The target is a helix-turn-helix protein from Pseudomonadota, or possibly one domain of it.

Target sequence: MLLHPAQCRAARGLLCWTQDKLASASGVSRSTIKDFERHRHELHRSSEALLIAAFAQSGVELLFDDKLTRGMGVCMRTCSLGG

Starting binder: GEFMVFKVYDEDDKKFAIIFIEDGLVLVIGKKKDNEYRFYQEFKYSPDSLEKAVKILEKEFGVKIKKIEKELEVVEQ

This is the structural model for those sequences.
């Protein structure tokens, strides 16, 4: 699955997270996140999975095309429990 | 680098879009159904980036924007 740099930036923005906060939540280094978001490097699959999991655990789902080859958007999960 | 987030509201006070500005890049995202942000466009930051983002969103979504609120500004060194 290919996480898009803009998708990562959008997901962080929905959570109001800095790159440093995402690094803490995911275990992926801040420099790796920074370079990825600037289109300098592709992510290793393990780093990609960690970022996706951190976003999902915090209520942001990443959306991909039907073939799961490209990031297509982000979704904030609505929680009505505390209402 | 700086990280700024702006929430964008239509005439019915519905938040339907967000503008992110970070490290000289502007990312505009918008939702057409529920909480799915599937529209997005990037461009280089300039002093009129918010005006440009407004025009993009009003054209794409067929709405008038009532309010843009700065939600976050973070400076990282």
């Amino acid at each position: 699955m290919l996480l898009h740099p803009a998708q990562c930036r959008a997901a962080r923005g929905l959570l109001c997270w800095t790159q440093d906060k995402l690094a803490s939540a995911s275990g992926v280094s801040r420099s790796t996140i920074k370079d990825f978001e600037r289109h300098r490097h592709e992510l290793h699959r393990s780093s990609e999975a960690l970022l996706i999991a951190a976003f999902a655990q915090s209520g942001v789902e990443l959306l991909f095309d039907d073939k799961l080859t490209r990031g297509m958007g982000v979704c904030m999960r609505t929680c009505s429990l505390g209402g | 680098g700086e990280f700024m987030v702006f929430k964008v509201y239509d005439e019915d006070d519905k938040k339907f879009a967000i503008i992110f500005i970070e490290d000289g890049l502007v990312l505009v995202i918008g939702k057409k159904k529920d909480n799915e942000y599937r529209f997005y466009q990037e461009f280089k930051y300039s002093p009129d980036s918010l005006e440009k983002a407004v025009k993009i969103l009003e054209k794409e979504f067929g709405v008038k924007i009532k309010k843009i609120e700065k939600e976050l500004e973070v400076v990282e060194q």

All structures and changes in binding described here are computed, not measured.

## Variant 1: Ile18Phe and Phe39Leu

In the starting binder, Ile18 on strand 2 rests against target Leu14, while Phe39 on strand 4 has no steady partner. With Ile18Phe and Phe39Leu, the binder's predicted hold on the target tightens, and this becomes the working design.

Phe18 stays on target Leu14. Leu39 settles among target Ala6, Gln7, Met72 and Gly73, and its backbone hydrogen-bonds to that of Met72. Leucine probably fits this site better than a rigid ring, though either mutation could contribute.

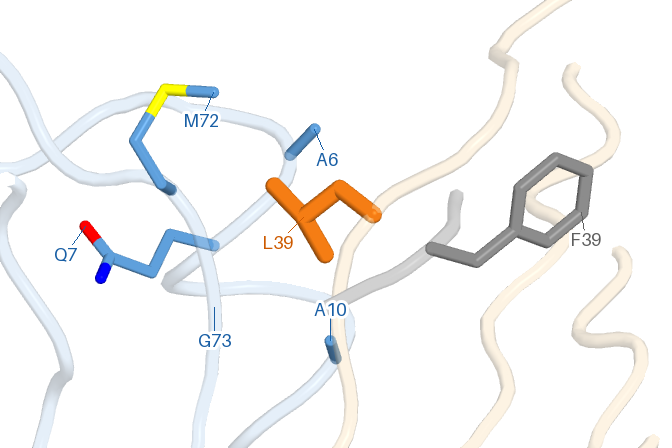
Phe39Leu, with the old side chain gray, the new one orange, and target Ala6, Gln7, Ala10, Met72 and Gly73 blue. In every panel, a dashed line is a polar contact in that particular model; the discussion ignores those that don't recur across predictions.

## Variant 2: Phe3Gln and Gln77Asn

Binder Phe3, on strand 1, covers target Arg12 and Gly13, and the terminal Gln77 grazes target Arg30. Under these mutations, the interface is expected to become weaker, so neither is kept.

Gln3 only brushes its partners, and Asn77 has no lasting contact. A flexible amide is probably a poor substitute for a flat ring over the helix surface that glycine leaves open.

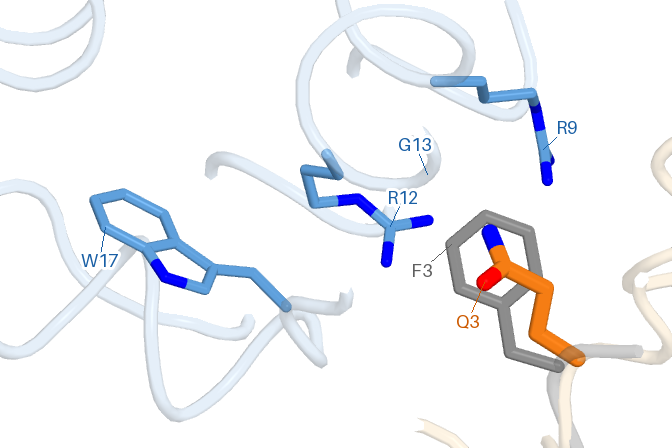
Phe3Gln beside target Arg9, Arg12, Gly13 and Trp17.

## Variant 3: Leu25Met and Glu36Asn

Binder Leu25, on strand 3, just reaches target Arg9 and Glu37, while Glu36 on strand 4 lies against target Leu63 and Cys75. Our model estimates that these mutations leave binding about the same, and the working design stands.

Met25 finds no steady partner. Asn36 keeps target Leu63 and hydrogen-bonds to target Arg77, but binder Asn35 loses its backbone bond to target Met76. Gains and losses may cancel.

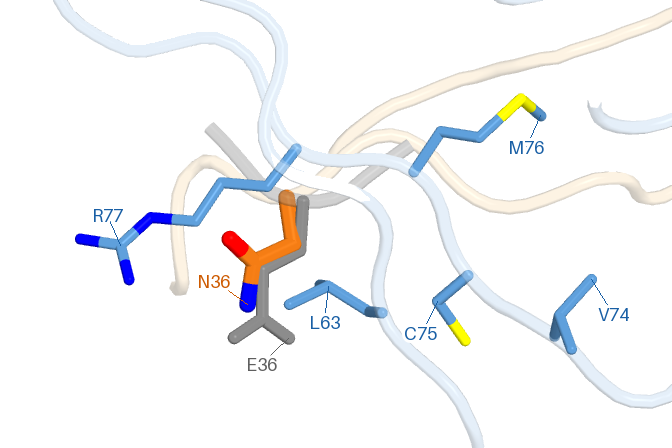
Glu36Asn with target Leu63, Val74, Cys75, Met76 and Arg77.

## Variant 4: Leu72Phe

Binder Leu72, on strand 5, has no consistent contact in the working design. The prediction is that Leu72Phe leaves binding essentially unchanged, and it is not adopted.

The new ring reaches target Cys16. Meanwhile, binder Phe3 trades target Arg12 for Trp17, and binder Glu76 stops packing against target Thr18. The mutation seems to rearrange the interface without adding to it.

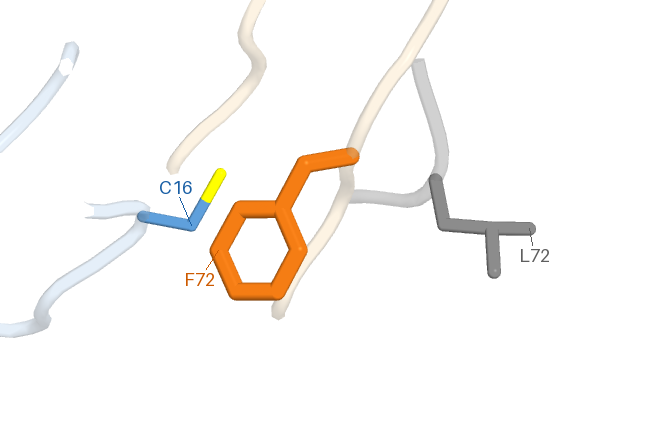
Leu72Phe next to target Cys16.

## Variant 5: Tyr37Phe

Binder Tyr37, on strand 4, touches target Leu14 and pairs its backbone with target Val74. With Tyr37Phe, the modelled hold loosens, so tyrosine stays.

Phe37 preserves both interactions, although binder Phe3 loses target Arg12. The hydroxyl appears to matter, but the local contacts do not explain why.

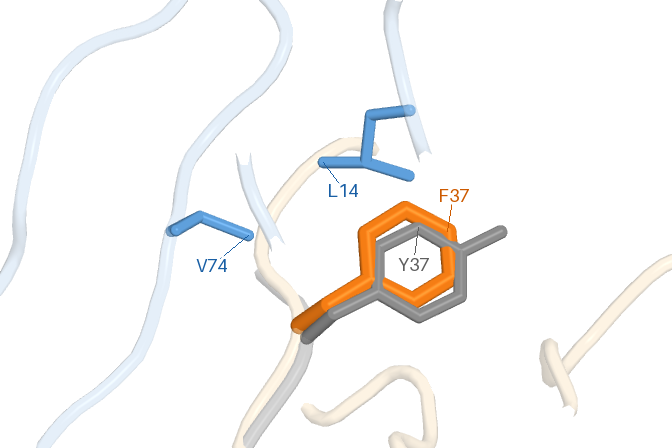
Tyr37Phe with target Leu14 and Val74.

## Variant 6: Phe20Ile and Leu25Phe

Binder Phe20, on strand 2, lies over target Ala10 and Gly13, while binder Leu25 skims target Arg9 and Glu37. Under this pair, the computed interface becomes weaker, and both mutations are dropped.

Phe25 leans on target Arg9, but Ile20 retains only Gly13. Small target residues leave room that a broad ring can fill, and isoleucine may be too small for the job.

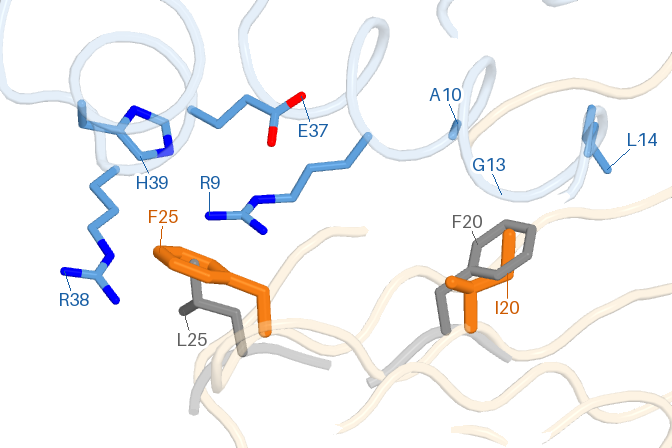
Phe20Ile and Leu25Phe near target Arg9, Ala10, Gly13, Leu14 and Glu37.

## Variant 7: Glu22Leu and Tyr37Phe

Binder Glu22, on strand 2, forms salt bridges with target Arg9 and Arg12, close to the like charge of target Glu37. Binder Tyr37 meets target Leu14 and Val74. Our model estimates that the mutations diminish binding, and neither is carried forward.

Leu22 scarcely reaches the arginines. Phe37 keeps its backbone bond but swaps target Leu14 for Met76. Losing a polar partner for the arginines may hurt, yet Tyr37Phe is unfavorable alone and could account for the result.

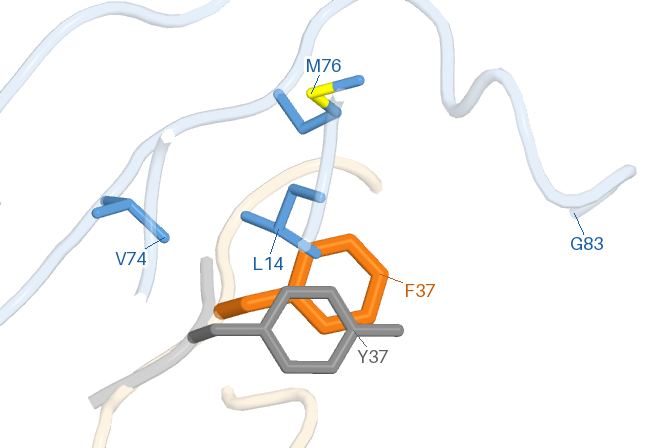
Tyr37Phe with target Leu14, Val74, Met76 and Gly83.

## Variant 8: Phe20Ser and Val74Leu

Binder Phe20 covers target Ala10 and Gly13, and binder Val74, on strand 5, touches target Thr18. My expectation is that these mutations weaken binding, so the working design stays.

Leu74 still meets Thr18, but Ser20 loses steady contact, the binder shifts, and its Phe3 comes away from target Arg12 and Gly13. Removing the ring at position 20 probably unsettles the packing around it.

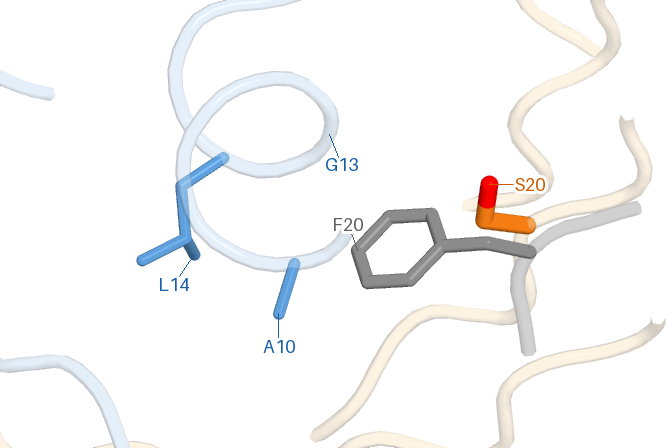
Phe20Ser opposite target Ala10, Gly13 and Leu14.

## Variant 9: Glu22Ser and Leu27Val

Binder Glu22 pairs with target Arg9 and Arg12 near target Glu37, and Leu27 on strand 3 contacts target Ala6, Arg9 and Ala10. With both mutations, the predicted hold tightens, giving a new working design.

Ser22 hydrogen-bonds to Arg12, sits against Arg9 and bonds to it through the binder backbone. Val27 keeps Ala6 and Arg9, while binder Leu25 gains target Arg9 and binder Glu42 gains target Ala6 and His39. Serine may satisfy the arginines without repelling Glu37, and shorter side chains may let the sheet sit closer. The two effects cannot be separated here.

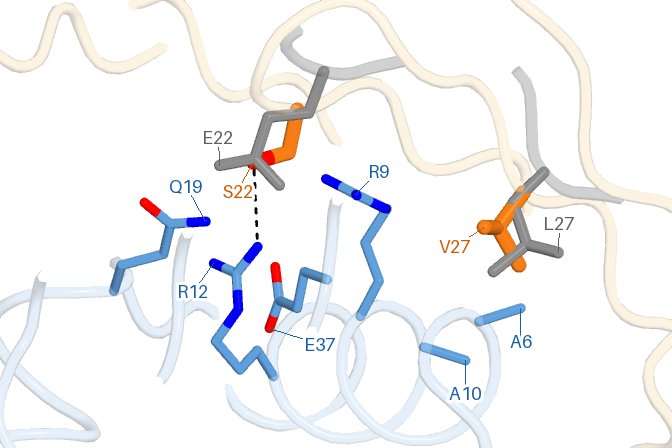
Glu22Ser and Leu27Val with target Ala6, Arg9, Ala10, Arg12 and Glu37.

## Variant 10: Phe20Trp and Glu76Lys

Binder Phe20 now touches target Ala10, Gly13 and Leu14. Glu76, on strand 5, rests on target Thr18, bonds to the backbone of target Gln19 and forms a salt bridge with target Arg30. Under these mutations, the interface is predicted to become far weaker, and they are discarded.

The binder can no longer be placed reliably, so its contacts are unknown. Tryptophan may be too bulky, lysine may repel Arg30, or both.

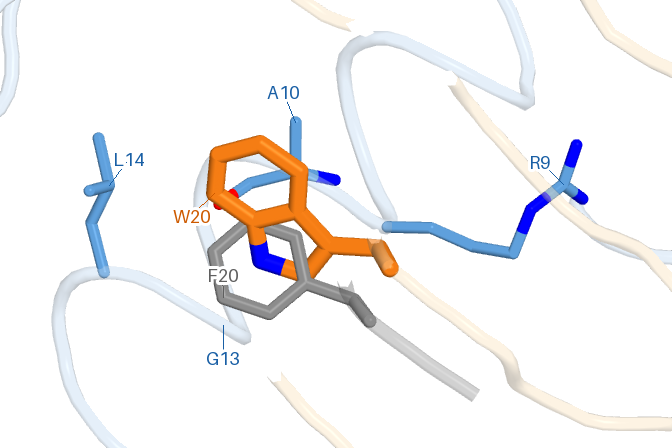
Phe20Trp near target Arg9, Ala10, Gly13 and Leu14.

## Variant 11: Leu39Lys

Binder Leu39 touches target Ala6 and shares a backbone hydrogen bond with target Met72. Our model estimates that Leu39Lys greatly diminishes binding, so leucine remains.

No dependable arrangement of the complex emerges. The likely cause is the cost of burying a charge in a largely nonpolar site, where it would lose its surrounding water.

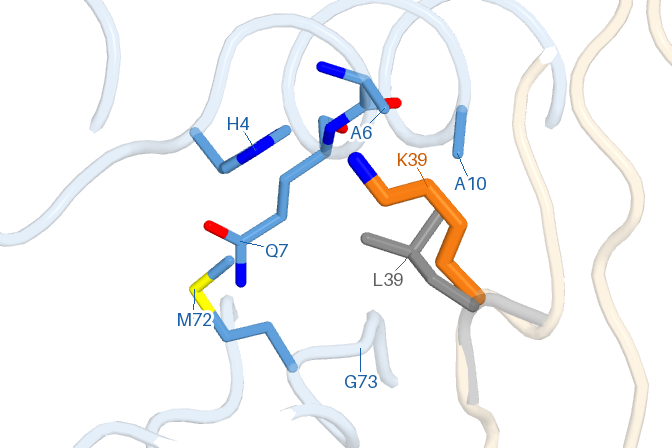
Leu39Lys, overlaid on the earlier design's pose, with target His4, Ala6, Gln7, Ala10, Met72 and Gly73.

## Variant 12: Leu25Ile

Binder Leu25 lies against target Arg9. The prediction is that Leu25Ile strengthens binding, and it joins the working design.

Ile25 keeps Arg9 and also reaches target Arg38. Arginine has a nonpolar stem beneath its charged tip, and moving the branch nearer the backbone may help this side chain nestle against those stems.

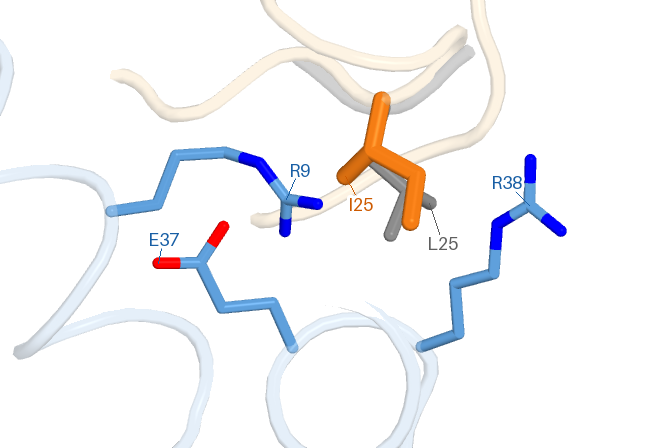
Leu25Ile beside target Arg9, Glu37 and Arg38.

## Variant 13: Tyr37Asn and Leu39Arg

Binder Tyr37 and Leu39 make backbone bonds to target Val74 and Met72 respectively, and the leucine sits among target Ala6, Gln7 and Met72. With these mutations, the modelled hold loosens sharply, and both are rejected.

The binder shifts, leaving Asn37 against target Leu63 and Arg39 without a stable partner. Binder Ser22 also loses target Arg9. As with lysine, charge at position 39 probably disrupts the strand pairing, though losing tyrosine may add to the damage.

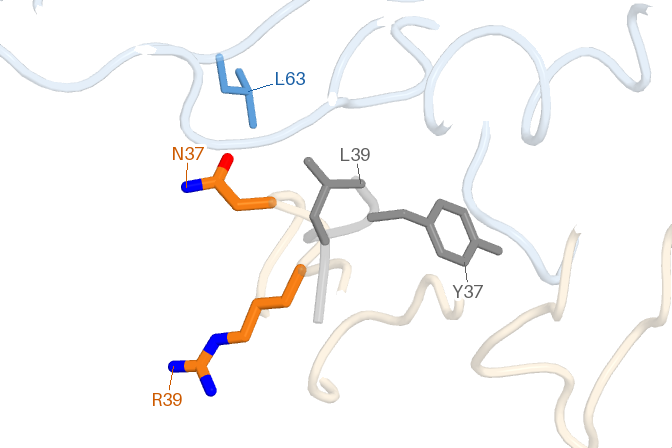
Tyr37Asn and Leu39Arg with target Leu63, the old binder overlaid on the new pose.

## Variant 14: Phe18Gln and Glu71Gln

Binder Phe18 contacts target Leu14 and Leu81, and Glu71 on strand 5 also meets Leu81. Under these mutations, the interface is expected to become weaker, so the working design is retained.

Gln18 only grazes Leu14, and neither glutamine holds Leu81. The two leucines probably favor a large hydrophobic neighbor over an amide.

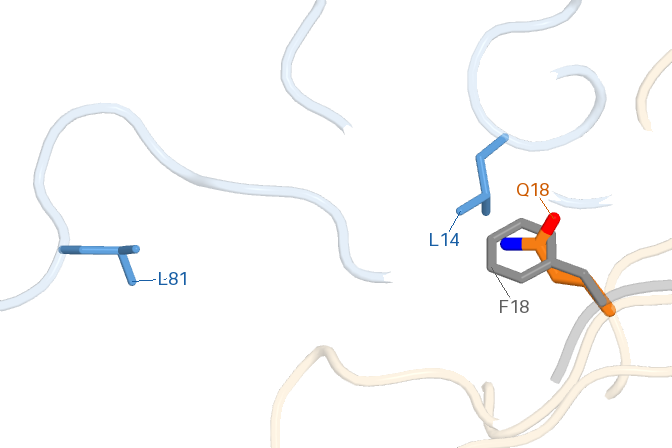
Phe18Gln with target Leu14 and Leu81.

## Variant 15: Lys32Val and Leu39Ile

Binder Lys32, on strand 3, makes no regular contact, while binder Leu39 lies among target Ala6, Gln7 and Met72. Our model estimates that the mutations boost binding, and both are carried forward.

Ile39 keeps those partners and the backbone bond to Met72, and adds target Ala10, although binder Ile25 loses target Arg38. Isoleucine may fill the site more fully. Val32 has no steady partner but could help indirectly, since beta-branched residues tend to stabilize strands.

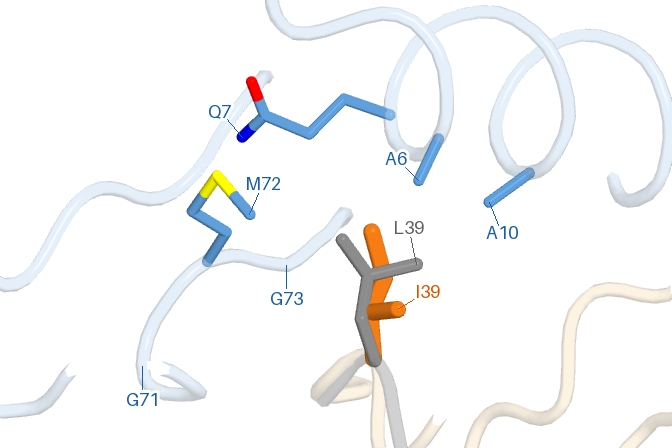
Leu39Ile among target Ala6, Gln7, Ala10, Gly71, Met72 and Gly73.

## Variant 16: Phe3His and Glu76Thr

Binder Phe3 now spans target Gly13, Cys16, Trp17 and Thr18. Binder Glu76 touches Thr18 and bonds to the backbone of target Gln19. My expectation is that these mutations weaken binding, and neither is kept.

His3 makes only glancing contact with target Arg12 and Trp17. Thr76 stays on Thr18 but lacks the Gln19 bond. The smaller, more polar ring and the shorter reach of threonine could each be responsible.

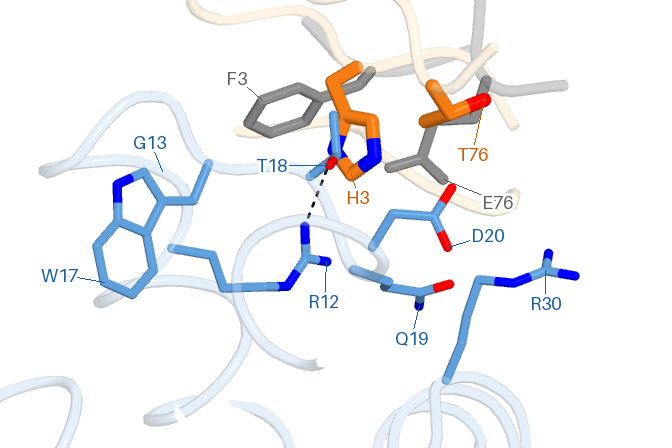
Phe3His and Glu76Thr near target Arg12, Gly13, Trp17, Thr18, Gln19 and Arg30.

## Variant 17: Glu36Val, Glu71Val and Leu72Phe

Binder Glu36 lies on target Leu63 and Cys75, binder Glu71 now lacks a steady partner, and binder Leu72 touches target Cys16. With all three mutations, the predicted hold tightens, and they enter the working design.

Val36 and Phe72 keep their predecessors' partners, and Val71 brushes target Leu81. Binder Val5 gains target Gly13, and binder Ile25 regains target Arg38. Valine plausibly suits the nonpolar Leu63 and Cys75 better than glutamate does. Leu72Phe alone makes little difference in an earlier design, which points toward the valines without isolating either.

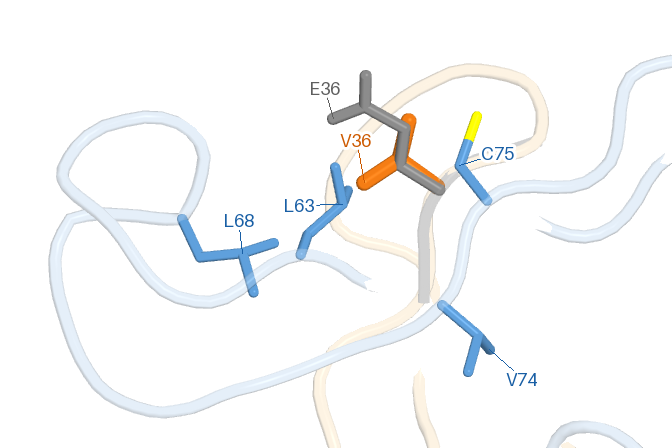
Glu36Val with target Leu63, Leu68, Val74 and Cys75.

## What the target wants from a binder

Variant 17 is the best design overall, with a confidently modelled interface and predicted binding far better than at the start. It carries Ile18Phe, Glu22Ser, Leu25Ile, Leu27Val, Lys32Val, Glu36Val, Phe39Ile, Glu71Val and Leu72Phe.

Final binder: GEFMVFKVYDEDDKKFAFIFISDGIVVVIGKVKDNVYRIYQEFKYSPDSLEKAVKILEKEFGVKIKKIEKVFEVVEQ

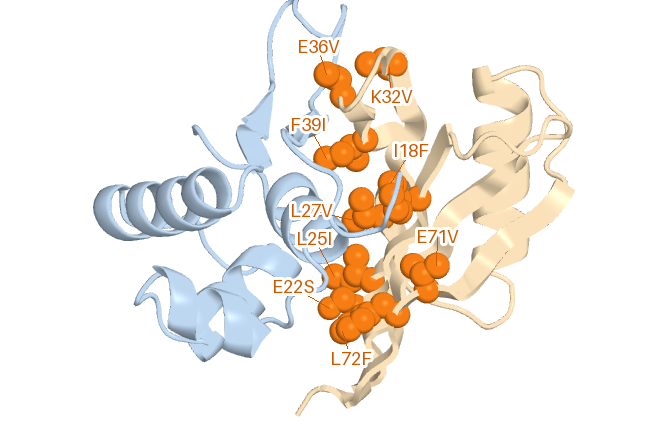
The final complex, with the target pale blue, the binder pale orange, and side chains that differ from the start as orange spheres.

The predictions favor a sheet that covers the target helix from Ala6 to Leu14, while binder positions 35, 37 and 39 pair their backbones with target Met76, Val74 and Met72. Along this strand, they prefer isoleucine or leucine at 39 and tyrosine at 37, and accommodate valine at 36. Over target Ala10, Gly13 and Leu14, they favor phenylalanines at binder positions 3, 18 and 20, although that evidence comes from combined mutations.

Near target Arg9, Arg12 and Arg38, the favored binder has a small hydrogen-bonding residue at 22, isoleucine at 25 and valine at 27. It also retains Glu76 beside target Thr18 and Gln19.

Above all, the predictions argue against a positive charge at binder position 39. They also disfavor removing the hydroxyl of binder Tyr37 and, less certainly, placing polar residues at 3 or 18, changing the size of the side chain at 20, or replacing the glutamate at 76.